# Shaping a minibinder against a bacterial DUF5606 protein

The starting design is a 75-residue minibinder that sets its second and third helices, and the loop between them, against a bacterial DUF5606 domain-containing protein.

Target sequence: MDLSKILSISGKPGLYQTMAQTKNGLVVESLADGKKFTAFSHEKISSMEEISIYTTDEDRPLKEVLKSIFTKQEGKKILSHKSSATELKAFFKEMVPDYDDENVYVSDIKKVVNWYNTLVEHDLLDLEEDEVEEVDKDEKEKGNTEGEEKPESPTTETEEK

Starting binder: QPLSMSEVERAVRLLESPLVPDSDAALRRFERIRERIREQFGGFGGPSAAERKLLHRFLRLFRPWRERRARRRAQ

All structures here are predicted, and every binding outcome is computed from them rather than measured.

In the binder's loop, F44 nestles among target I51, I53, D108, K111, V112 and W115. Helix 2 offers R34 and R38 to target N103, Y105 and S107. Helix 3 runs past target Y54 and presents arginines to two acidic stretches of the target, D57 to D59 and D100 to E102.

Each round mutates the template, meaning the best design so far, and is judged against it. Residues belong to the binder unless marked as the target's.

## The arginines of helices 2 and 3

Round 1 tests R34Y/R52Y. R34 hydrogen-bonds to target N103, while R52 lies against target S52 and forms a salt bridge with target D59. With both tyrosines, the binder is predicted to bind less tightly. No reliable bound arrangement emerges. The loss of positive charge near an acidic surface is a plausible cause, though neither mutation is isolated.

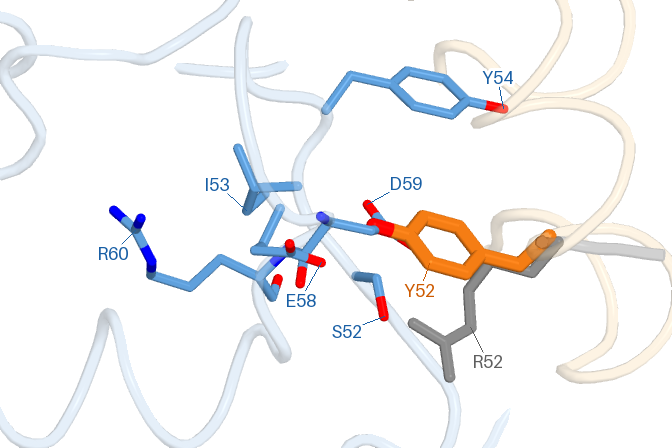
R52Y overlaid on the template's pose near target S52, Y54 and D59, with the old side chain gray, the new one orange and target residues blue. Each close-up shows one of several predicted models, with close polar atoms joined by dashes; only those that persist from model to model count as bonds in the text.

Round 2 tries R38F/G43M. R38 rests on target Y105 and hydrogen-bonds to target S107, and G43 skims target Y54, N103, V104 and D108. The predicted outcome for engagement is a loss. The binder's placement becomes uncertain. Phenylalanine cannot supply arginine's hydrogen bond, and methionine may crowd the loop.

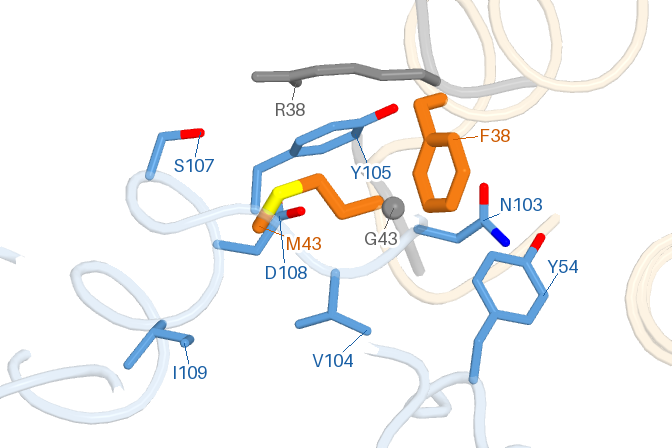
R38F/G43M overlaid on the template's pose, near target Y54, N103, Y105, S107 and D108.

Round 3, R38P/G43R/R60K, revisits those positions and adds R60, which pairs with target D57 and hydrogen-bonds to its backbone. Modelled binding is impaired, again without a dependable pose. Proline may disturb helix 2, but any of the three mutations could contribute.

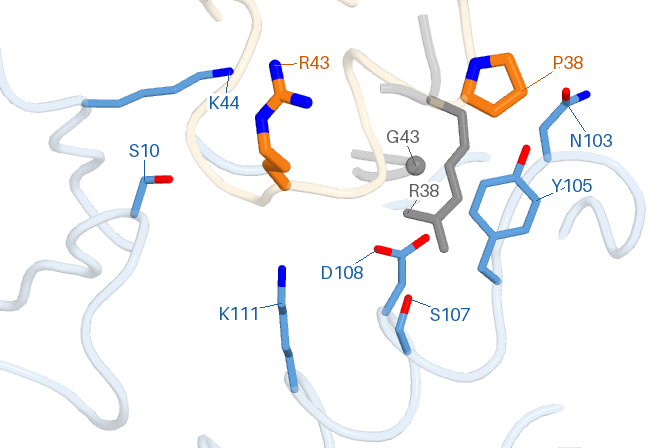
R38P/G43R with target N103, Y105, S107, D108 and K111.

## Helix 3 along target Y54 and the acidic loop

Round 4 makes L59F, where the leucine sits against target Y54 and N103. The mutation is a predicted gain for binding and enters the template. Phenylalanine keeps both partners, although H56 loses its hydrogen bond to the backbone of target T55. The broader ring probably covers the same patch more fully.

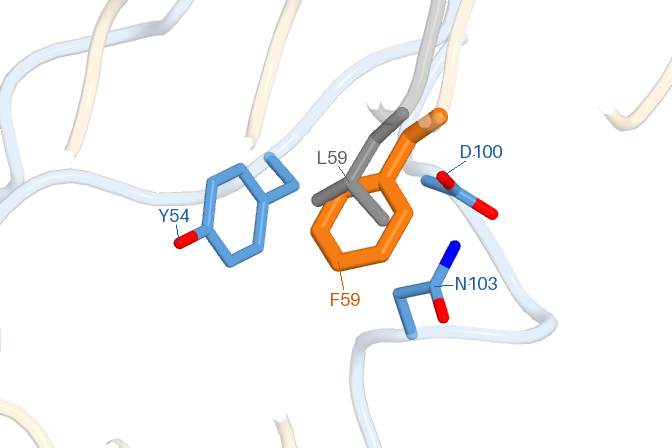
L59F beside target Y54, D100 and N103.

Round 5 introduces A49P/L55F. A49 has no lasting contact with the target, and L55 only grazes target Y54. Predicted binding goes up sharply, and both mutations are carried forward. The contacts do not explain this, since P49 still has no stable partner and F55 only brushes the same tyrosine. Proline might steady the start of helix 3, or the ring might improve local packing, but the credit cannot be divided.

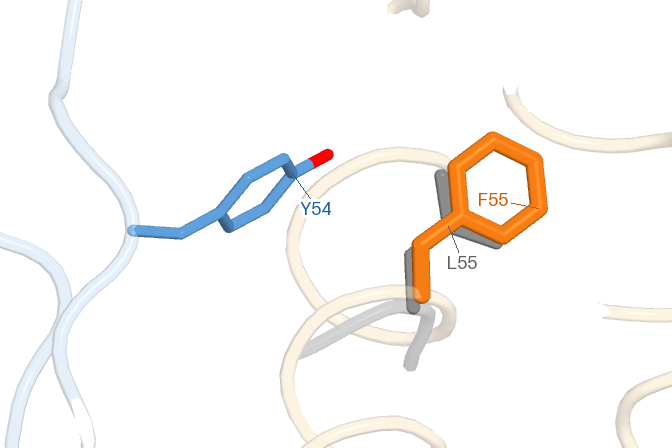
L55F beside target Y54.

Round 6 makes R63K. The arginine forms salt bridges with target D100, D101 and E102. With lysine, the binder is expected to bind far less tightly. Only the bridge to target D101 survives. The charge is unchanged, so shape probably matters: arginine's broad guanidinium group can span neighbouring carboxylates more readily than lysine's compact amine.

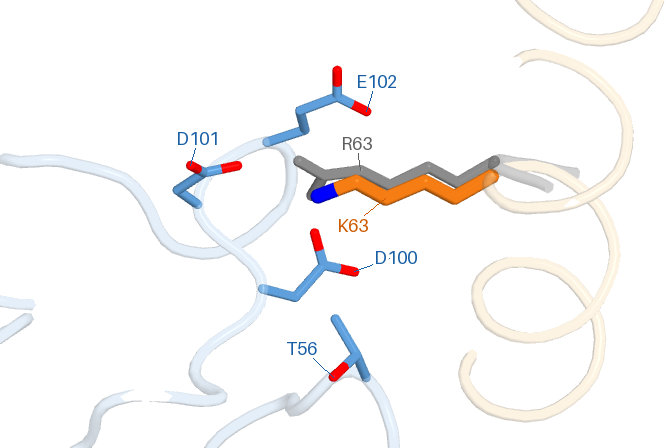
R63K with target T56, D100, D101 and E102.

## The connecting loop and its neighbours

Round 7 tests P47L/F55Y, replacing two residues that lightly touch target Y54. The computed outcome is a large loss of engagement. No trustworthy pose remains to interpret. Leucine may loosen the loop, and the added hydroxyl may be poorly accommodated at position 55.

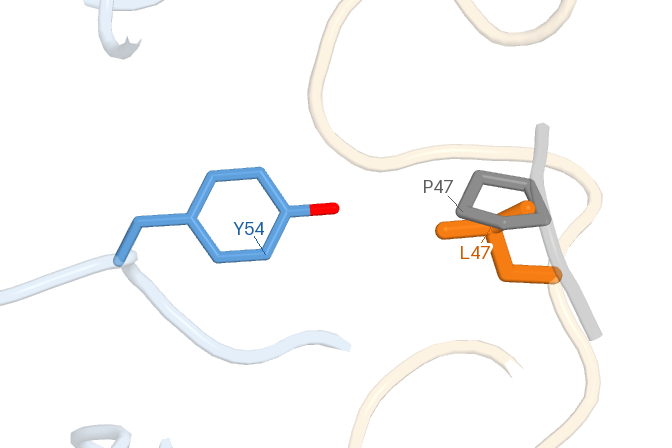
P47L near target Y54.

Round 8 makes F44I, in the pocket formed by target I51, I53, D108, K111, V112 and W115. Predicted binding is improved, and I44 joins the template. Isoleucine keeps these neighbours except target V112, and its backbone hydrogen-bonds to target D108. G45 gains a backbone hydrogen bond to target S46, while R52 loses a hydrogen bond to target Y54. A smaller hydrophobic side chain seems to let the loop's backbone settle more favorably.

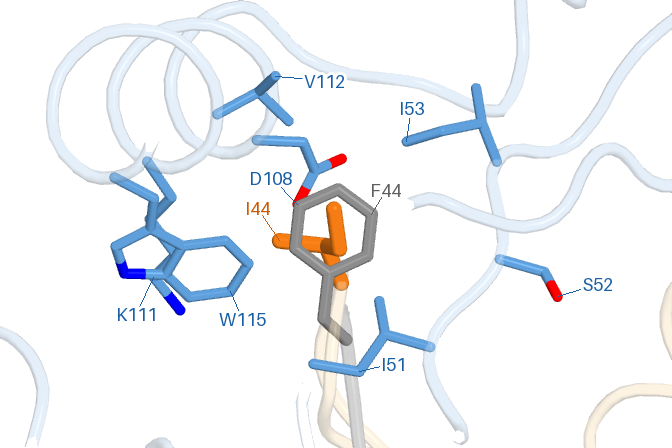
F44I among target I51, I53, D108, K111, V112 and W115.

Round 9 combines I44T/F55Y/R63K. I44 occupies that pocket, F55 brushes target Y54, and R63 now pairs with target D100 and D101. The combination is a heavy loss for predicted binding, and the binder cannot be placed with confidence. Threonine brings a polar group into a largely hydrophobic site, but R63K was already costly alone, so threonine's share is unknown.

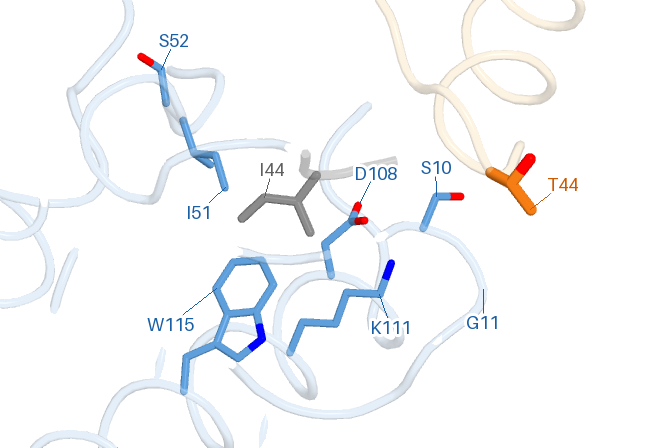
I44T overlaid on the template's pose, among target I51, D108, K111 and W115.

## The far end of helix 3

Round 10 makes W65Y, at a position with no persistent target contact. Computed binding goes down. Tyrosine finds no partner either, so the contacts offer no explanation. An effect on the binder's own structure is possible.

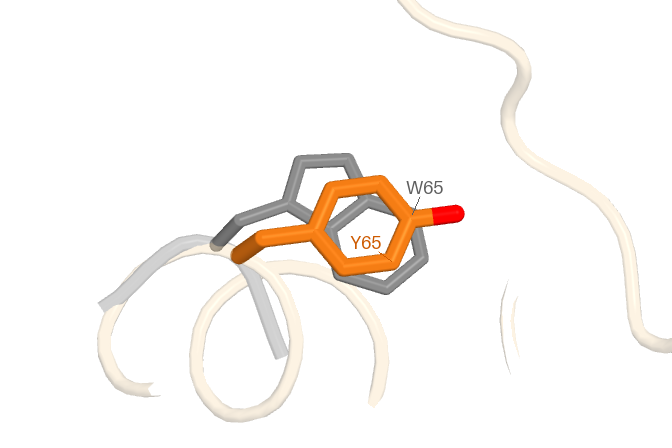
W65Y, with no target residue near enough to be drawn.

## Helix 2 and the loop beside it

Round 11 tests R38K. In this template, R38 lies on target Y105, hydrogen-bonds to target S107 and forms a salt bridge with target D108. With lysine, the binder is predicted to hold the target less tightly. K38 still leans on target Y105 but makes neither polar interaction. As at position 63, arginine's reach and geometry appear to matter beyond its charge.

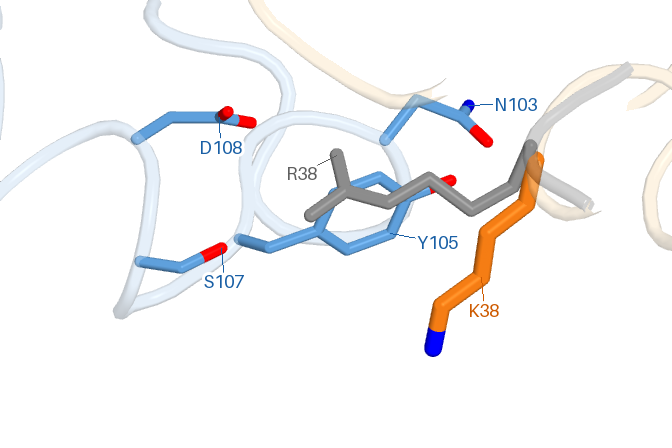
R38K with target N103, Y105, S107 and D108.

Round 12 tries P47A/F55L. P47 skims target K44 and Y54, and F55 also grazes that tyrosine. The modelled outcome is a large loss. A47 drops out of contact, while L55 stays marginal. H56 gains a hydrogen bond to target D59, but R34, R38 and the I44 backbone lose theirs to target N103, S107 and D108, respectively. Lightly contacting residues may thus help position the rest of the interface.

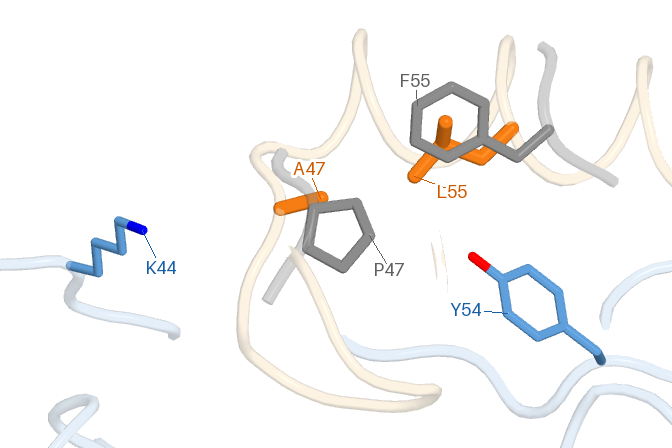
P47A/F55L near target K44 and Y54.

Round 13 changes that proline alone, with P47Q, beside target K44 and Y54. Predicted binding is impaired. Glutamine hydrogen-bonds to target Y54, and the I44 backbone gains a bond to target K111. However, R34 loses its hydrogen bond to target N103, and R38 its links to target S107 and D108. Proline's rigidity is probably worth more than the new local bonds.

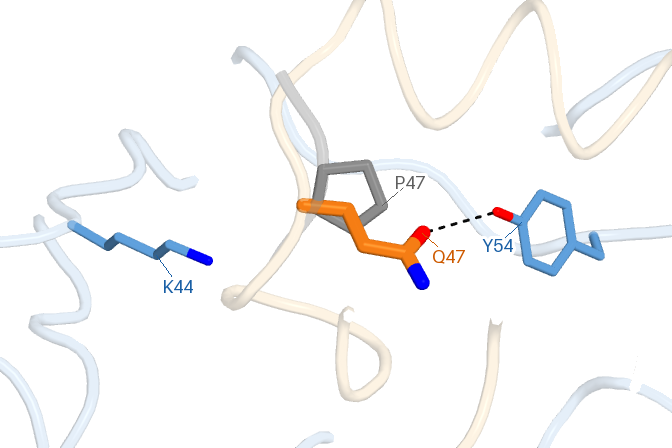
P47Q near target K44 and Y54.

Round 14 tests R34H/P47Q/R52A. Besides the proline, this replaces R34, bonded to target N103 and the backbone of target E102, and R52, which engages target S52, Y54 and D59. The set is a major loss for computed binding. H34 retains a hydrogen bond to target N103 and Q47 again bonds to target Y54, but A52 hardly reaches the target. R38 again loses its polar partners. Shortening both arginines likely compounds the cost of P47Q.

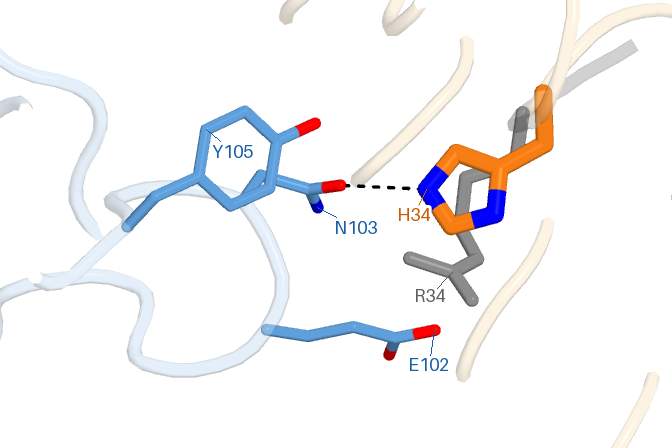
R34H with target E102, N103 and Y105.

## Across the two helical faces

Round 15 makes F41Y/H56G/P64R. F41 and P64 have no stable target contacts. H56 lies against target Y54, E58 and D59 and hydrogen-bonds to the backbone of target T55 and D57. Predicted binding goes up, and all three mutations enter the template.

Y41 stays out of contact, G56 scarcely meets the target, and R64 only brushes target T56 and D57. Around them, F55 now packs against target Y54, while R60 settles on target T56 and moves its salt bridge from target D57 to D59. R52 gives up its bridge to target D59, and I44 its contact with target I53. Removing the histidine may let helix 3 reseat, and R64 adds charge near an acidic stretch, but neither effect is isolated.

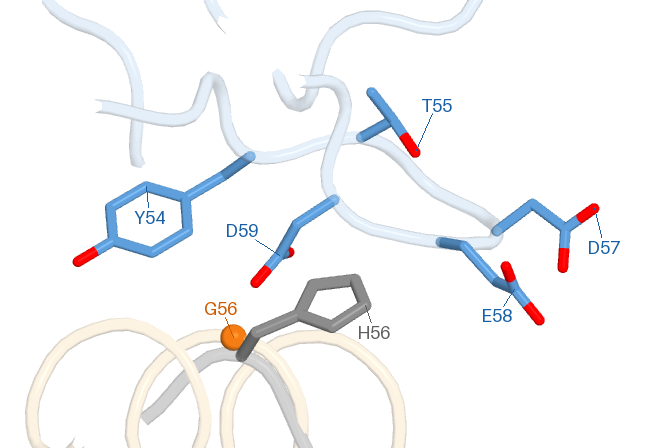
H56G with target Y54, T55, D57, E58 and D59.

Round 16 makes R38T, replacing the arginine that engages target Y105, S107 and D108. With threonine, the binder is expected to bind much less tightly, and no convincing complex forms in the prediction. Threonine is probably too short to reach these partners, and its branched side chain is less suited to a helix.

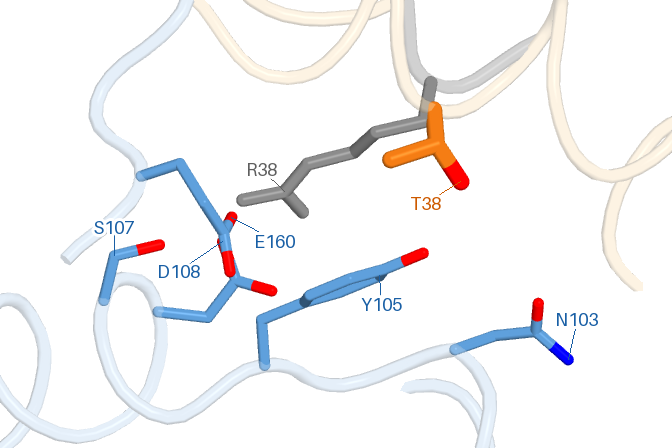
R38T overlaid on the template's pose, near target N103, Y105, S107 and D108.

Round 17 tests F55Y/F59Y/R63Y. Both phenylalanines rest on target Y54, F59 also meets target N103, and R63 touches target T56 while pairing with target D100 and D101. The predicted outcome is a severe loss of engagement, with the pose left uncertain. Tyrosine cannot replace those salt bridges, and the hydroxyls at 55 and 59 may disrupt packing.

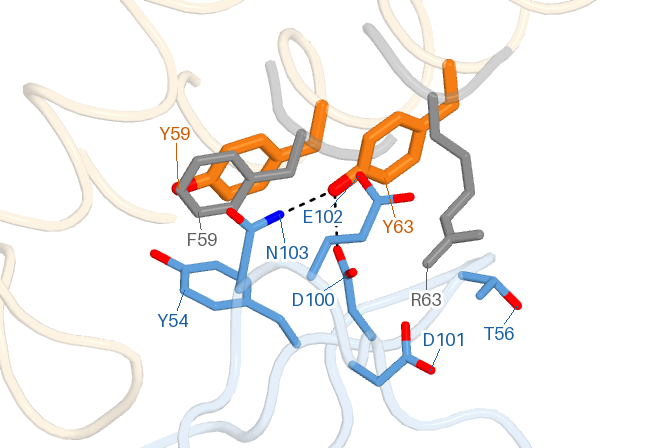
F59Y/R63Y with target Y54, T56, D100, D101, E102 and N103.

Round 18 tries R34L/R52M. R34 hydrogen-bonds to target E102 and N103, while R52 now simply lies against target S52 and Y54. Modelled binding is strongly impaired, and no reliable placement is found. As in round 1, both arginines go together. Lost hydrogen bonds and reduced positive charge are each plausible causes.

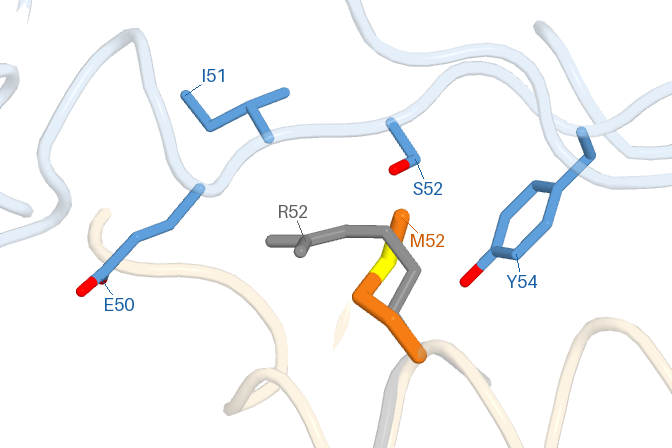
R52M overlaid on the template's pose, near target E50, I51, S52 and Y54.

Round 19 makes F55Y alone, where the ring packs against target Y54. The mutation is a large loss for predicted binding. Y55 only grazes its partner. Although I44 regains target I53, R38 loses its hydrogen bond to target S107 and R63 its bridge to target D101. The hydroxyl seems to shift how the binder sits, which may also have contributed in rounds 7, 9 and 17.

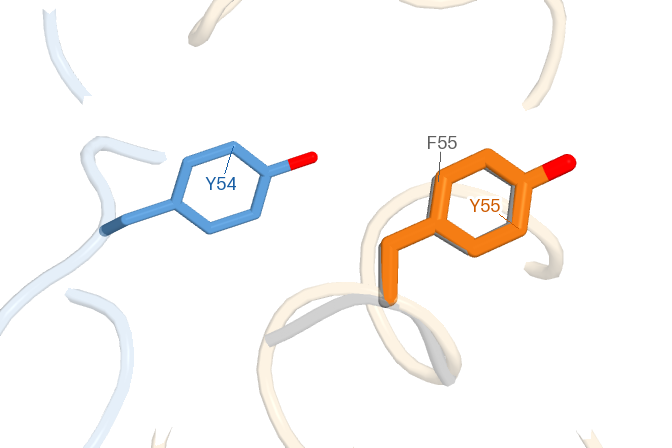
F55Y beside target Y54.

## The whole interface

The best design is the template from round 15, carrying F41Y/F44I/A49P/L55F/H56G/L59F/P64R. It is predicted to bind far better than the starting design, and its interface is modelled with confidence.

Final binder: QPLSMSEVERAVRLLESPLVPDSDAALRRFERIRERIREQYGGIGGPSPAERKLFGRFFRLFRRWRERRARRRAQ

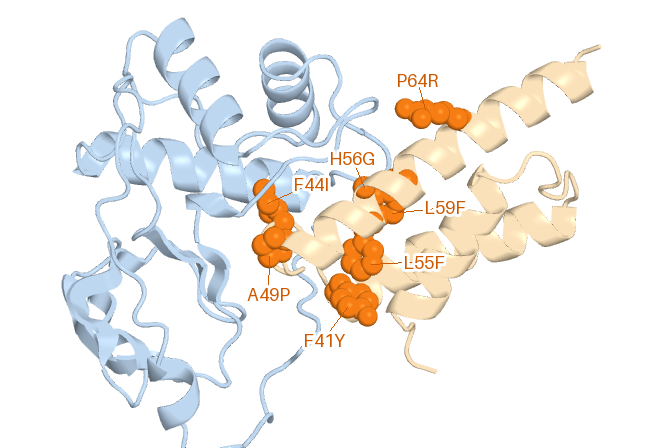
The final complex, with the target pale blue, the binder pale orange and side chains that differ from the start as orange spheres.

The predictions favor a hydrophobic center flanked by arginines. At position 44, isoleucine suits the pocket around target I51 and W115 better than phenylalanine does. Phenylalanines at 55 and 59 cover target Y54. R38 engages target Y105, S107 and D108, and R63 pairs with target D100 and D101, with lysine falling short at both positions. R34, R52, R60 and R66 extend the interface, although none is tested alone.

The predictions also favor keeping proline at 47 and tryptophan at 65, despite their scant contact with the target. P49, which finally rests against target E50, is supported only as part of a combination, as are Y41, G56 and R64. The changes to avoid are tyrosine at 55, replacement of the interface arginines, and trading the loop's proline for a local hydrogen bond at the expense of helix 2's contacts.